# Designing a nanobody against a DUF2092 protein

The target is a DUF2092 domain-containing protein from an Alphaproteobacteria bacterium: MGQTLRAQQFSFQAKTIRVYAENNGEPLHIFHTLKVIVDRPSRAAAEVTGDDGEDKLIFDGKTLTLFSVTDKKYVSIPVPEGTIERMLKEAVGRIGVDFPLADFLSDAPNKAFLTGVTSGRVVNTVTIDGAPYLHLFFSQPPGIELELWVGKSEQALPRRLIVTYRSLPGEPNFIAEFSDWNFSVHPSDSDFTFQPPPGAVQVALKPPAATPPTKGKGSKQ

The starting nanobody: QVQLVESGGGLVQAGGSLRLSCAASRSIFPIYSMGWYRQAPGKQRELVADINIYGSTNYADSVKGRFTIARDNAKNTAYLQMNSLKPEDTAVYYCNADLRLLFPRDLWGQGTQVTVSS

Predicted structure:
Amino acid sequence: MGQTLRAQQFSFQAKTIRVYAENNGEPLHIFHTLKVIVDRPSRAAAEVTGDDGEDKLIFDGKTLTLFSVTDKKYVSIPVPEGTIERMLKEAVGRIGVDFPLADFLSDAPNKAFLTGVTSGRVVNTVTIDGAPYLHLFFSQPPGIELELWVGKSEQALPRRLIVTYRSLPGEPNFIAEFSDWNFSVHPSDSDFTFQPPPGAVQVALKPPAATPPTKGKGSKQ
Amino acid sequence: QVQLVESGGGLVQAGGSLRLSCAASRSIFPIYSMGWYRQAPGKQRELVADINIYGSTNYADSVKGRFTIARDNAKNTAYLQMNSLKPEDTAVYYCNADLRLLFPRDLWGQGTQVTVSS
Repeated sequence: MGQTLRAQQFSFQAKTIRVYAENNGEPLHIFHTLKVIVDRPSRAAAEVTGDDGEDKLIFDGKTLTLFSVTDKKYVSIPVPEGTIERMLKEAVGRIGVDFPLADFLSDAPNKAFLTGVTSGRVVNTVTIDGAPYLHLFFSQPPGIELELWVGKSEQALPRRLIVTYRSLPGEPNFIAEFSDWNFSVHPSDSDFTFQPPPGAVQVALKPPAATPPTKGKGSKQ
Repeated sequence: QVQLVESGGGLVQAGGSLRLSCAASRSIFPIYSMGWYRQAPGKQRELVADINIYGSTNYADSVKGRFTIARDNAKNTAYLQMNSLKPEDTAVYYCNADLRLLFPRDLWGQGTQVTVSS
């Protein structure tokens, strides 16, 4: 997995599910589709769509833009040293963007994913859509459990990720299923350029409120 | 377009109680963290209480044991129960909803005045 995701240019999709608890503890779910394009070392773009609308992340090597298509609002953040790794520290660490897949965009994806992990094991081998996958389980304090399905091929591509927060009420989870891996993508400059559409308003940030559960860096101040 | 509308403010004598409500104009995603902030004249806005998507709460030291935050996702409403009110609780109280998916969403109500007389 880690060497494959170090590729200079690639894209993928993920369908994601987040759980929330109602007043009576019932677990309910919200779905999103995520599309990601990576152009190492200095450009990345992501798009999240779902029932709540459409958000975009655009990094052009100098400026990180976070844009709500639905609300027509954006923030622009300068990123010193212009790398994806620095951009991720700004987005997840300082701004508190809830991006559990951030580790897969890191310069060292296996190391990033395993950061804080205290144990791991192979659960089994499963078949998904006619192809074999290893089902891996990892534990990370405080009470974070990670399940990862990776292809048994030499590429070892992620197929499914589950993050469970055993220490939180209702033991909420985040689920991602990956598809449409493309290592022959030819991204254009326009994929990483933000021009505010008519009516879009730049806004300022406030400090994060209570932090939602995340896997990745910057979950605490 | 989601709007937050506070209600339940007013004038109350010290030792009294008020319940603030914050209603969303349409369904918001339950993954928002909801919060109450207040701003007294000549002071900066300060956090009073917040509650995350899992029901975990956080309170300012000045209100612990007196105020209780709750949420009702089915009604798209957050509540602040304020007991044992003091004159120093006098402020405009603002509802906030915060979600930091890719775009950091920060929704604010117009505020409701709470005045506590001696």

The site spans target strands around Asp55 and Leu66, a stretch around Tyr20, and loops carrying Asp98 and Lys206. Numbering is sequential along each chain, without an antibody scheme, and residues belong to the binder unless assigned to the target. All structures and outcomes here are a model's predictions rather than laboratory measurements.

## CDR3 and its neighbouring loops

Trial 1. What happens on changing tyrosine 54 to tryptophan and proline 104 to alanine?

Prediction: The variant is expected to be a weaker binder than the start. Tyr54 lies against target Leu168 and Pro172, and Pro104 against target Leu66, Val75 and Leu205. The variant cannot be placed reliably; alanine may offer that hydrophobic patch too little.

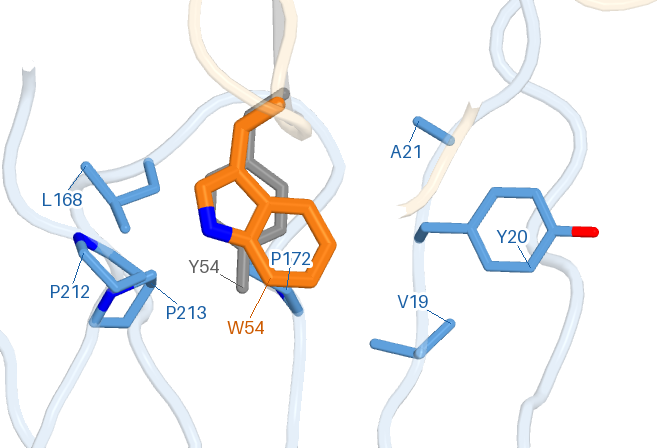
Tyrosine 54 to tryptophan, overlaid on the earlier pose near target Leu168 and Pro172, with the old side chain gray, the new orange and target residues blue. Throughout, dashed lines are the polar contacts of just the one model drawn; the text follows the consensus of the predictions, so the two can differ.

Trial 2. What about arginine 100 to tyrosine with phenylalanine 103 to leucine?

Prediction: A weaker binder is expected. Arg100 hydrogen-bonds to the backbone of target Ile95 and Lys206, while Phe103 nestles among target Leu66, Phe67, Lys73 and Tyr74. The variant's position is uncertain, and either substitution could be responsible.

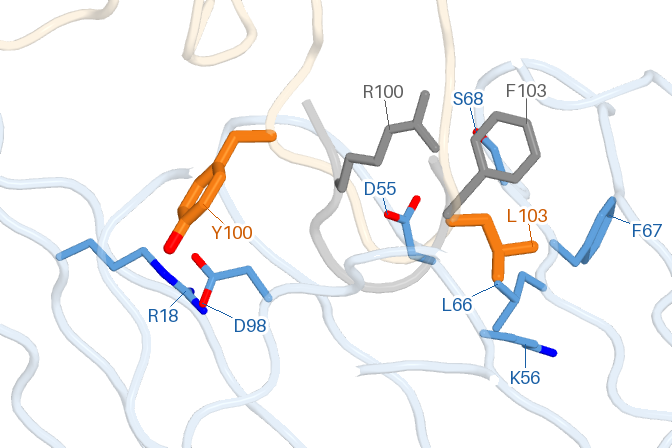
Arginine 100 to tyrosine and phenylalanine 103 to leucine, overlaid on the earlier pose near target Leu66 and Asp98.

Trial 3. How do proline 30 to alanine and leucine 101 to alanine fare?

Prediction: This pair is expected to give a weaker binder. Pro30 touches target Tyr20 and Leu101 touches target His32. No dependable arrangement emerges with the alanines, perhaps because CDR1 loses proline's rigidity.

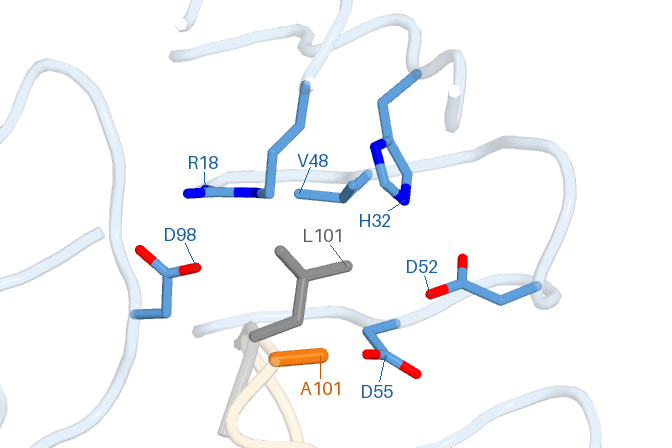
Leucine 101 to alanine near target His32 and Asp98.

Trial 4. What follows from serine 33 to asparagine and phenylalanine 103 to asparagine?

Prediction: The result is expected to be a weaker binder. Ser33 has no lasting target contact, whereas Phe103 fills a partly hydrophobic site. The variant finds no reliable placement, suggesting, alongside the leucine trial, that position 103 needs a large ring.

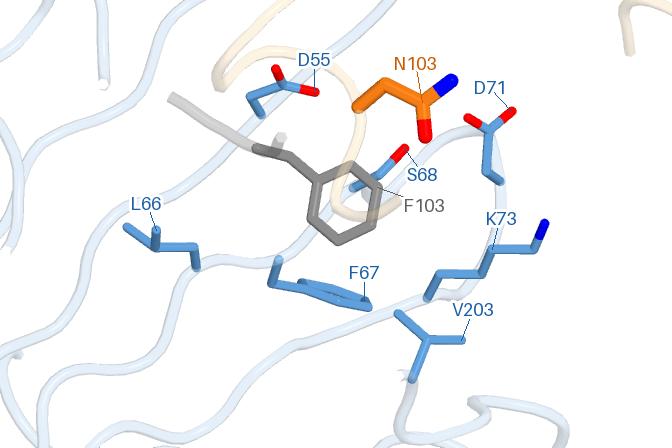
Phenylalanine 103 to asparagine, overlaid on the earlier pose near target Leu66 and Phe67.

## Around target Asp55

Trial 5. What do serine 56 to glutamate and arginine 105 to tyrosine do?

Prediction: This design is expected to be a stronger binder, and both substitutions carry forward. Glu56 reaches target Tyr165, where serine had no steady partner. Tyr105 gives up arginine's salt bridges to target Asp55 and Asp71 and only grazes target Val203, Ala204 and Lys206. The binder repositions and Tyr32 gains a hydrogen bond to target His32, so the benefit may lie in the overall fit.

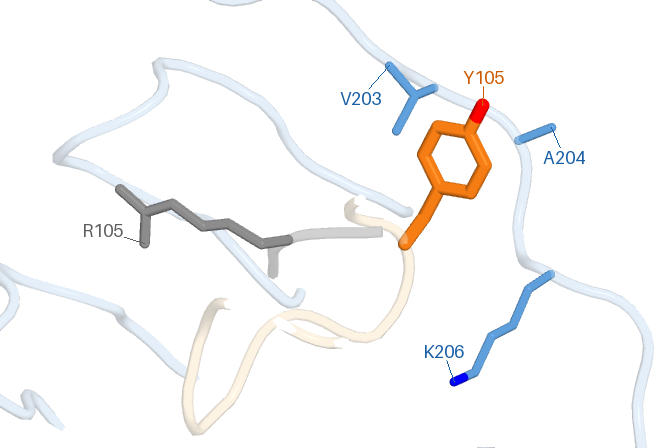
Arginine 105 to tyrosine near target Val203 and Lys206, with the old binder overlaid on the new pose.

Trial 6. What comes of phenylalanine 29 to arginine with leucine 101 to glycine?

Prediction: A stronger binder is expected, and this becomes the best design so far. Phe29 rests against acidic target Asp51 and Asp52. Arg29 plausibly suits that surface better, forming salt bridges to target Asp52 and Asp55 and a hydrogen bond to that Asp52's backbone. As the binder shifts, Gly101 gives up leucine's contacts with target Arg18, His32 and Asp55 but bonds backbone to backbone with target Asp98.

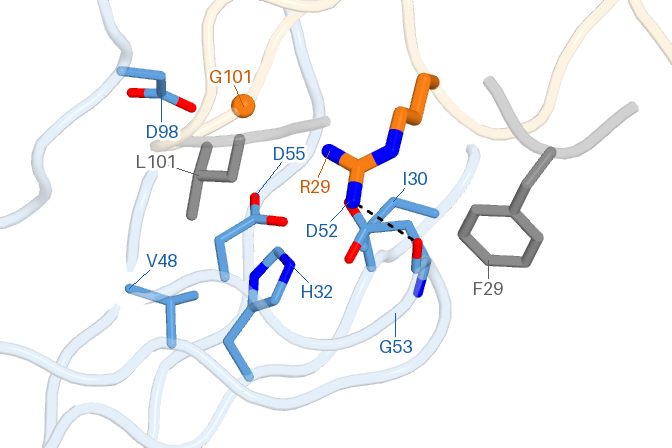
Phenylalanine 29 to arginine and leucine 101 to glycine near target Asp52, Asp55 and Asp98.

Trial 7. What is the effect of tyrosine 54 to isoleucine and leucine 102 to phenylalanine?

Prediction: The variant is expected to be a much weaker binder than the best design so far. Ile54 keeps the contact with target Leu168 and adds target Pro213. Leu102 sits against target Lys56, Leu57 and Phe99; phenylalanine also reaches target Leu34, Ala46 and Val48, but loses the backbone hydrogen bond to target Asp55. The binder moves, so the ring may be too bulky despite touching more.

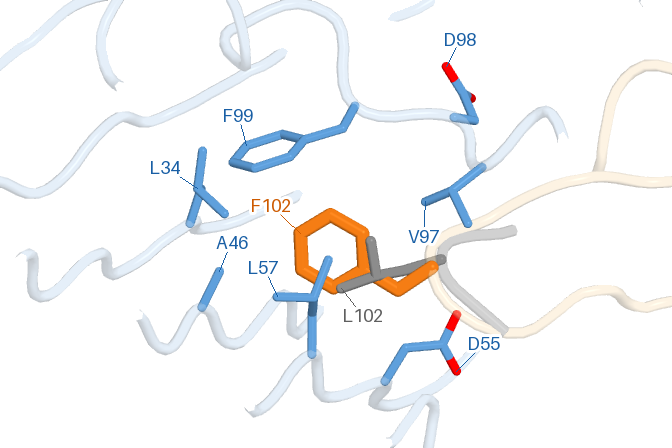
Leucine 102 to phenylalanine near target Asp55, Leu57 and Phe99.

## The CDR1 and CDR2 face

Trial 8. How does the design respond to isoleucine 53 to methionine and glutamate 56 to lysine?

Prediction: It is expected to be a weaker binder. Met53 loses isoleucine's contact with target Glu22, and the binder shifts, breaking a salt bridge between Arg26 and target Glu26. Position 56 has no steady partner before or after, so contacts say little about the charge reversal.

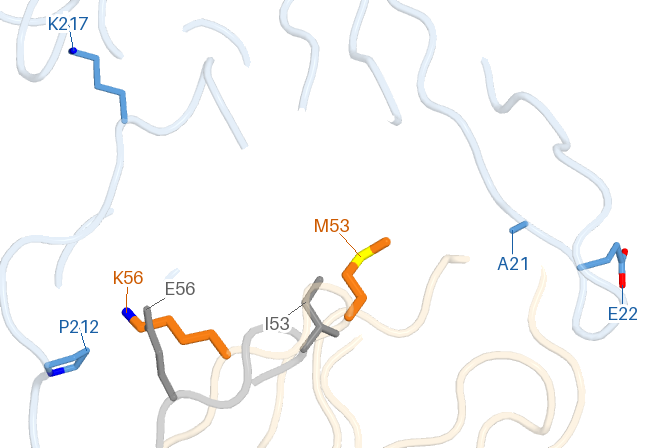
Isoleucine 53 to methionine and glutamate 56 to lysine, with target Ala21, Glu22 and Lys217.

Trial 9. What about isoleucine 31 to valine together with tyrosine 32 to serine?

Prediction: These substitutions are expected to make a stronger binder, and both join the best design so far. Position 31 just brushes target Glu22 either way, and Ser32 touches it more lightly than tyrosine does. The contacts do not explain the gain.

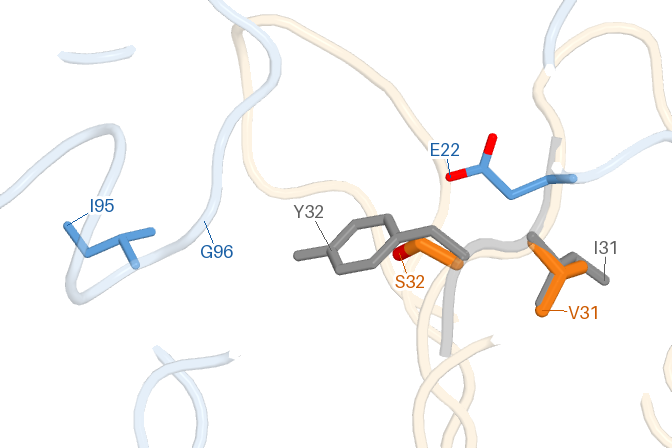
Isoleucine 31 to valine and tyrosine 32 to serine near target Glu22.

Trial 10. What happens with proline 30 to serine and aspartate 50 to alanine?

Prediction: A much weaker binder is expected. Pro30 fits against target Tyr20, Glu22 and Asn23, and serine keeps none of these contacts. Position 50 has no steady partner in either form. The binder shifts and Ile53 leaves target Ala21 and Glu22, suggesting that proline helps seat this face.

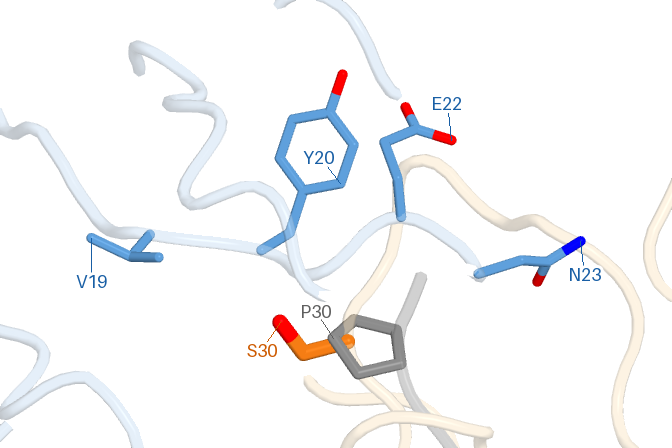
Proline 30 to serine near target Tyr20, Glu22 and Asn23.

Trial 11. Where do arginine 29 to histidine and asparagine 58 to isoleucine lead?

Prediction: They are expected to yield a much weaker binder. His29 still touches target Asp52 but loses arginine's hydrogen bond and salt bridges, probably because it is shorter and mostly uncharged. Ile58 adds only a glancing contact with target Thr211.

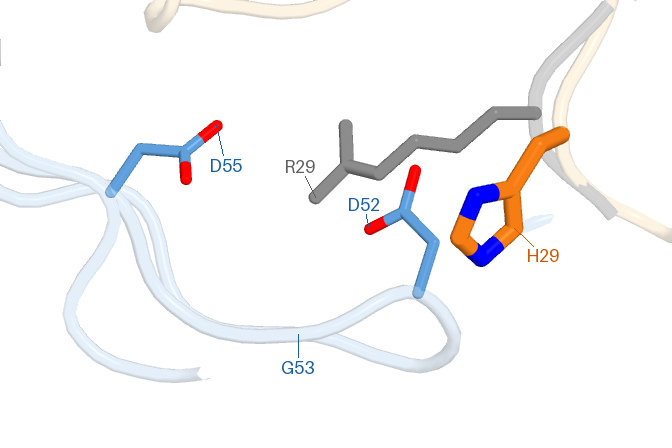
Arginine 29 to histidine near target Asp52 and Asp55.

## Where CDR1 and CDR3 meet the target

Trial 12. How do isoleucine 28 to tyrosine and leucine 102 to lysine fare?

Prediction: This variant is expected to be a much weaker binder. Tyr28 keeps isoleucine's contacts and adds hydrogen bonds to target His29 and Asp51. Lys102 abandons leucine's hydrophobic site for a salt bridge to target Asp55, while Arg29 loses its own bridge to that residue as the binder shifts. The new polar bonds apparently cannot cover those losses.

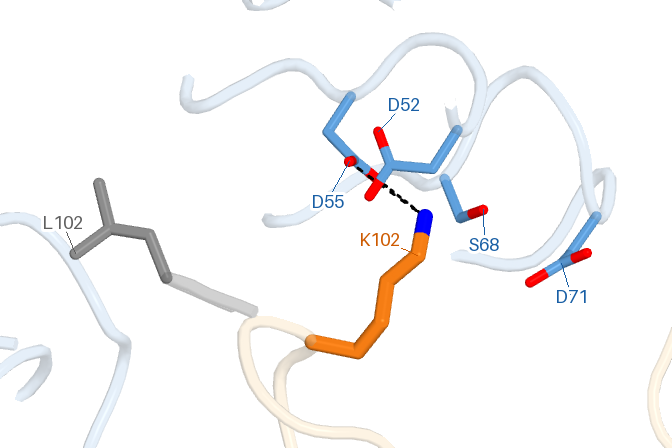
Leucine 102 to lysine near target Asp55, with the old binder overlaid on the new pose.

Trial 13. What follows from aspartate 98 to glycine and arginine 100 to serine?

Prediction: The design is expected to be a weaker binder. Gly98 loses the salt bridge to target Lys206. Ser100 hydrogen-bonds to target Tyr20 and Asp98 but cannot replace arginine's salt bridges to target Glu22 and Asp98. Lost charge pairing is a likely cause.

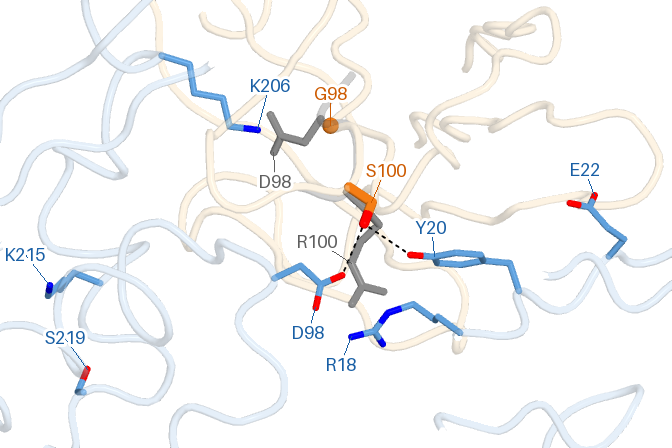
Aspartate 98 to glycine and arginine 100 to serine near target Glu22, Asp98 and Lys206.

Trial 14. What do proline 30 to arginine and asparagine 52 to histidine do?

Prediction: They are expected to produce a much weaker binder. Asn52 has no lasting target contact, but Pro30 sits against target Tyr20, Glu22 and Asn23. The variant cannot be positioned with confidence; like alanine and serine, arginine may lack the compact ring this spot favors.

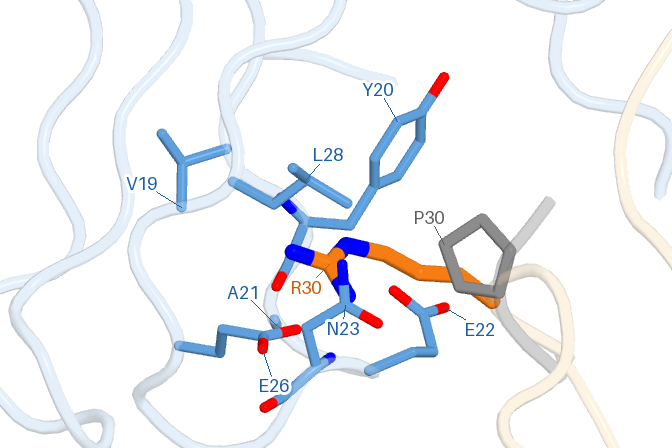
Proline 30 to arginine, overlaid on the earlier pose near target Tyr20, Glu22 and Asn23.

Trial 15. What about asparagine 96 to isoleucine with glycine 101 to proline?

Prediction: A much weaker binder is expected, and its placement is unresolved. Isoleucine's side chain cannot reproduce Asn96's hydrogen bond to target Lys206. Proline restricts the loop and has no backbone NH, which may disrupt the bond Gly101 makes with target Asp98.

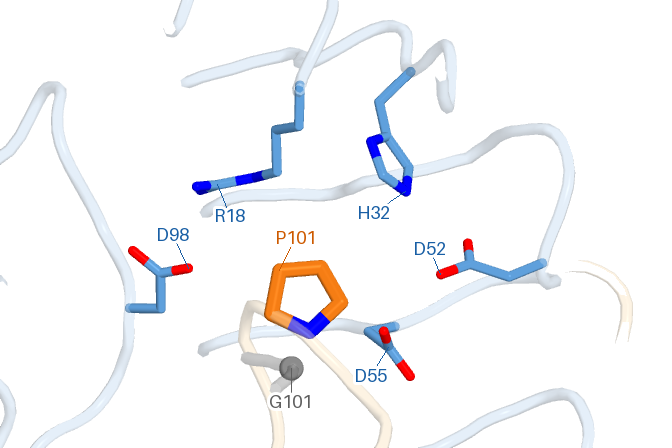
Glycine 101 to proline near target Asp98.

Trial 16. What comes of leucine 102 to valine and aspartate 106 to serine?

Prediction: This pair is expected to give a much weaker binder. Val102 touches target Val48 and Asp55, but loses leucine's backbone hydrogen bond and its reach to target Lys56, Leu57 and Phe99. Position 106 merely skims target Lys206 either way, so the shorter side chain at 102 is the likelier cause.

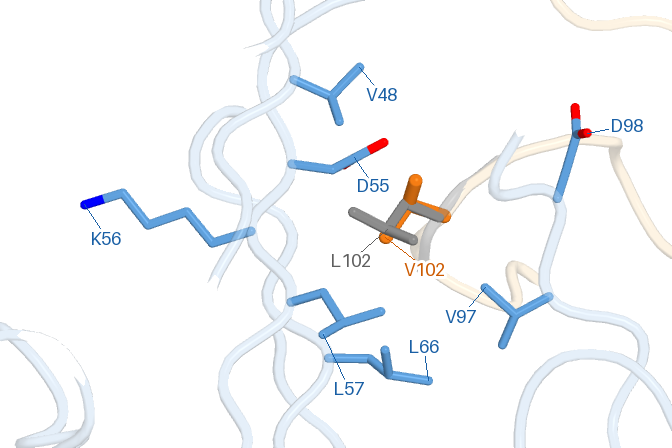
Leucine 102 to valine near target Val48, Asp55 and Leu57.

## What this target wants

The best design overall comes from trial 9: QVQLVESGGGLVQAGGSLRLSCAASRSIRPVSSMGWYRQAPGKQRELVADINIYGETNYADSVKGRFTIARDNAKNTAYLQMNSLKPEDTAVYYCNADLRGLFPYDLWGQGTQVTVSS

It carries Arg29, Val31, Ser32, Glu56, Gly101 and Tyr105. With a confidently modelled interface, it is expected to be a much stronger binder than the start.

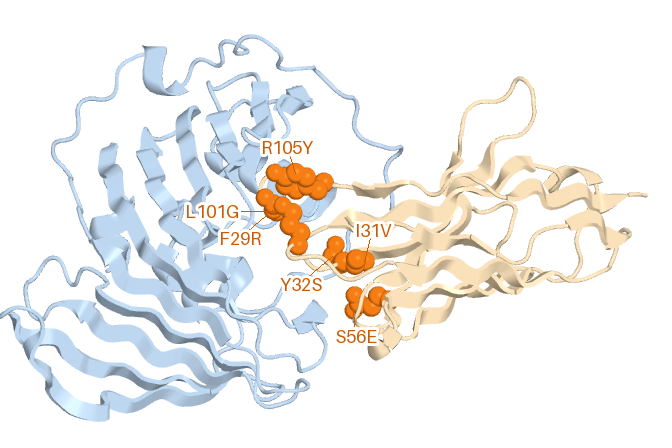
The final complex, with the target pale blue, the binder pale orange and side chains that differ from the start as orange spheres.

Because substitutions come in pairs, preferences at single positions are inferences. The predictions favor a hydrophobic CDR3 tip: Leu102 against target Leu57 and Phe99, then Phe103 and Pro104 against target Leu66 and Val75. Flexible Gly101 precedes it, and Tyr105 now hydrogen-bonds to target Asp55 and Ser68.

Around this core, they favor complementary polar groups: Arg29 for target Asp52 and Asp55, Arg100 for target Glu22 and Asp98, and the binder's Asn96 and Asp98 for target Lys206. Pro30 and Ile53 supply compact nonpolar surfaces beside target Glu22.

They disfavor replacing Pro30, shrinking Phe103, removing those charges, putting proline at 101, or making position 102 bulkier, shorter or charged.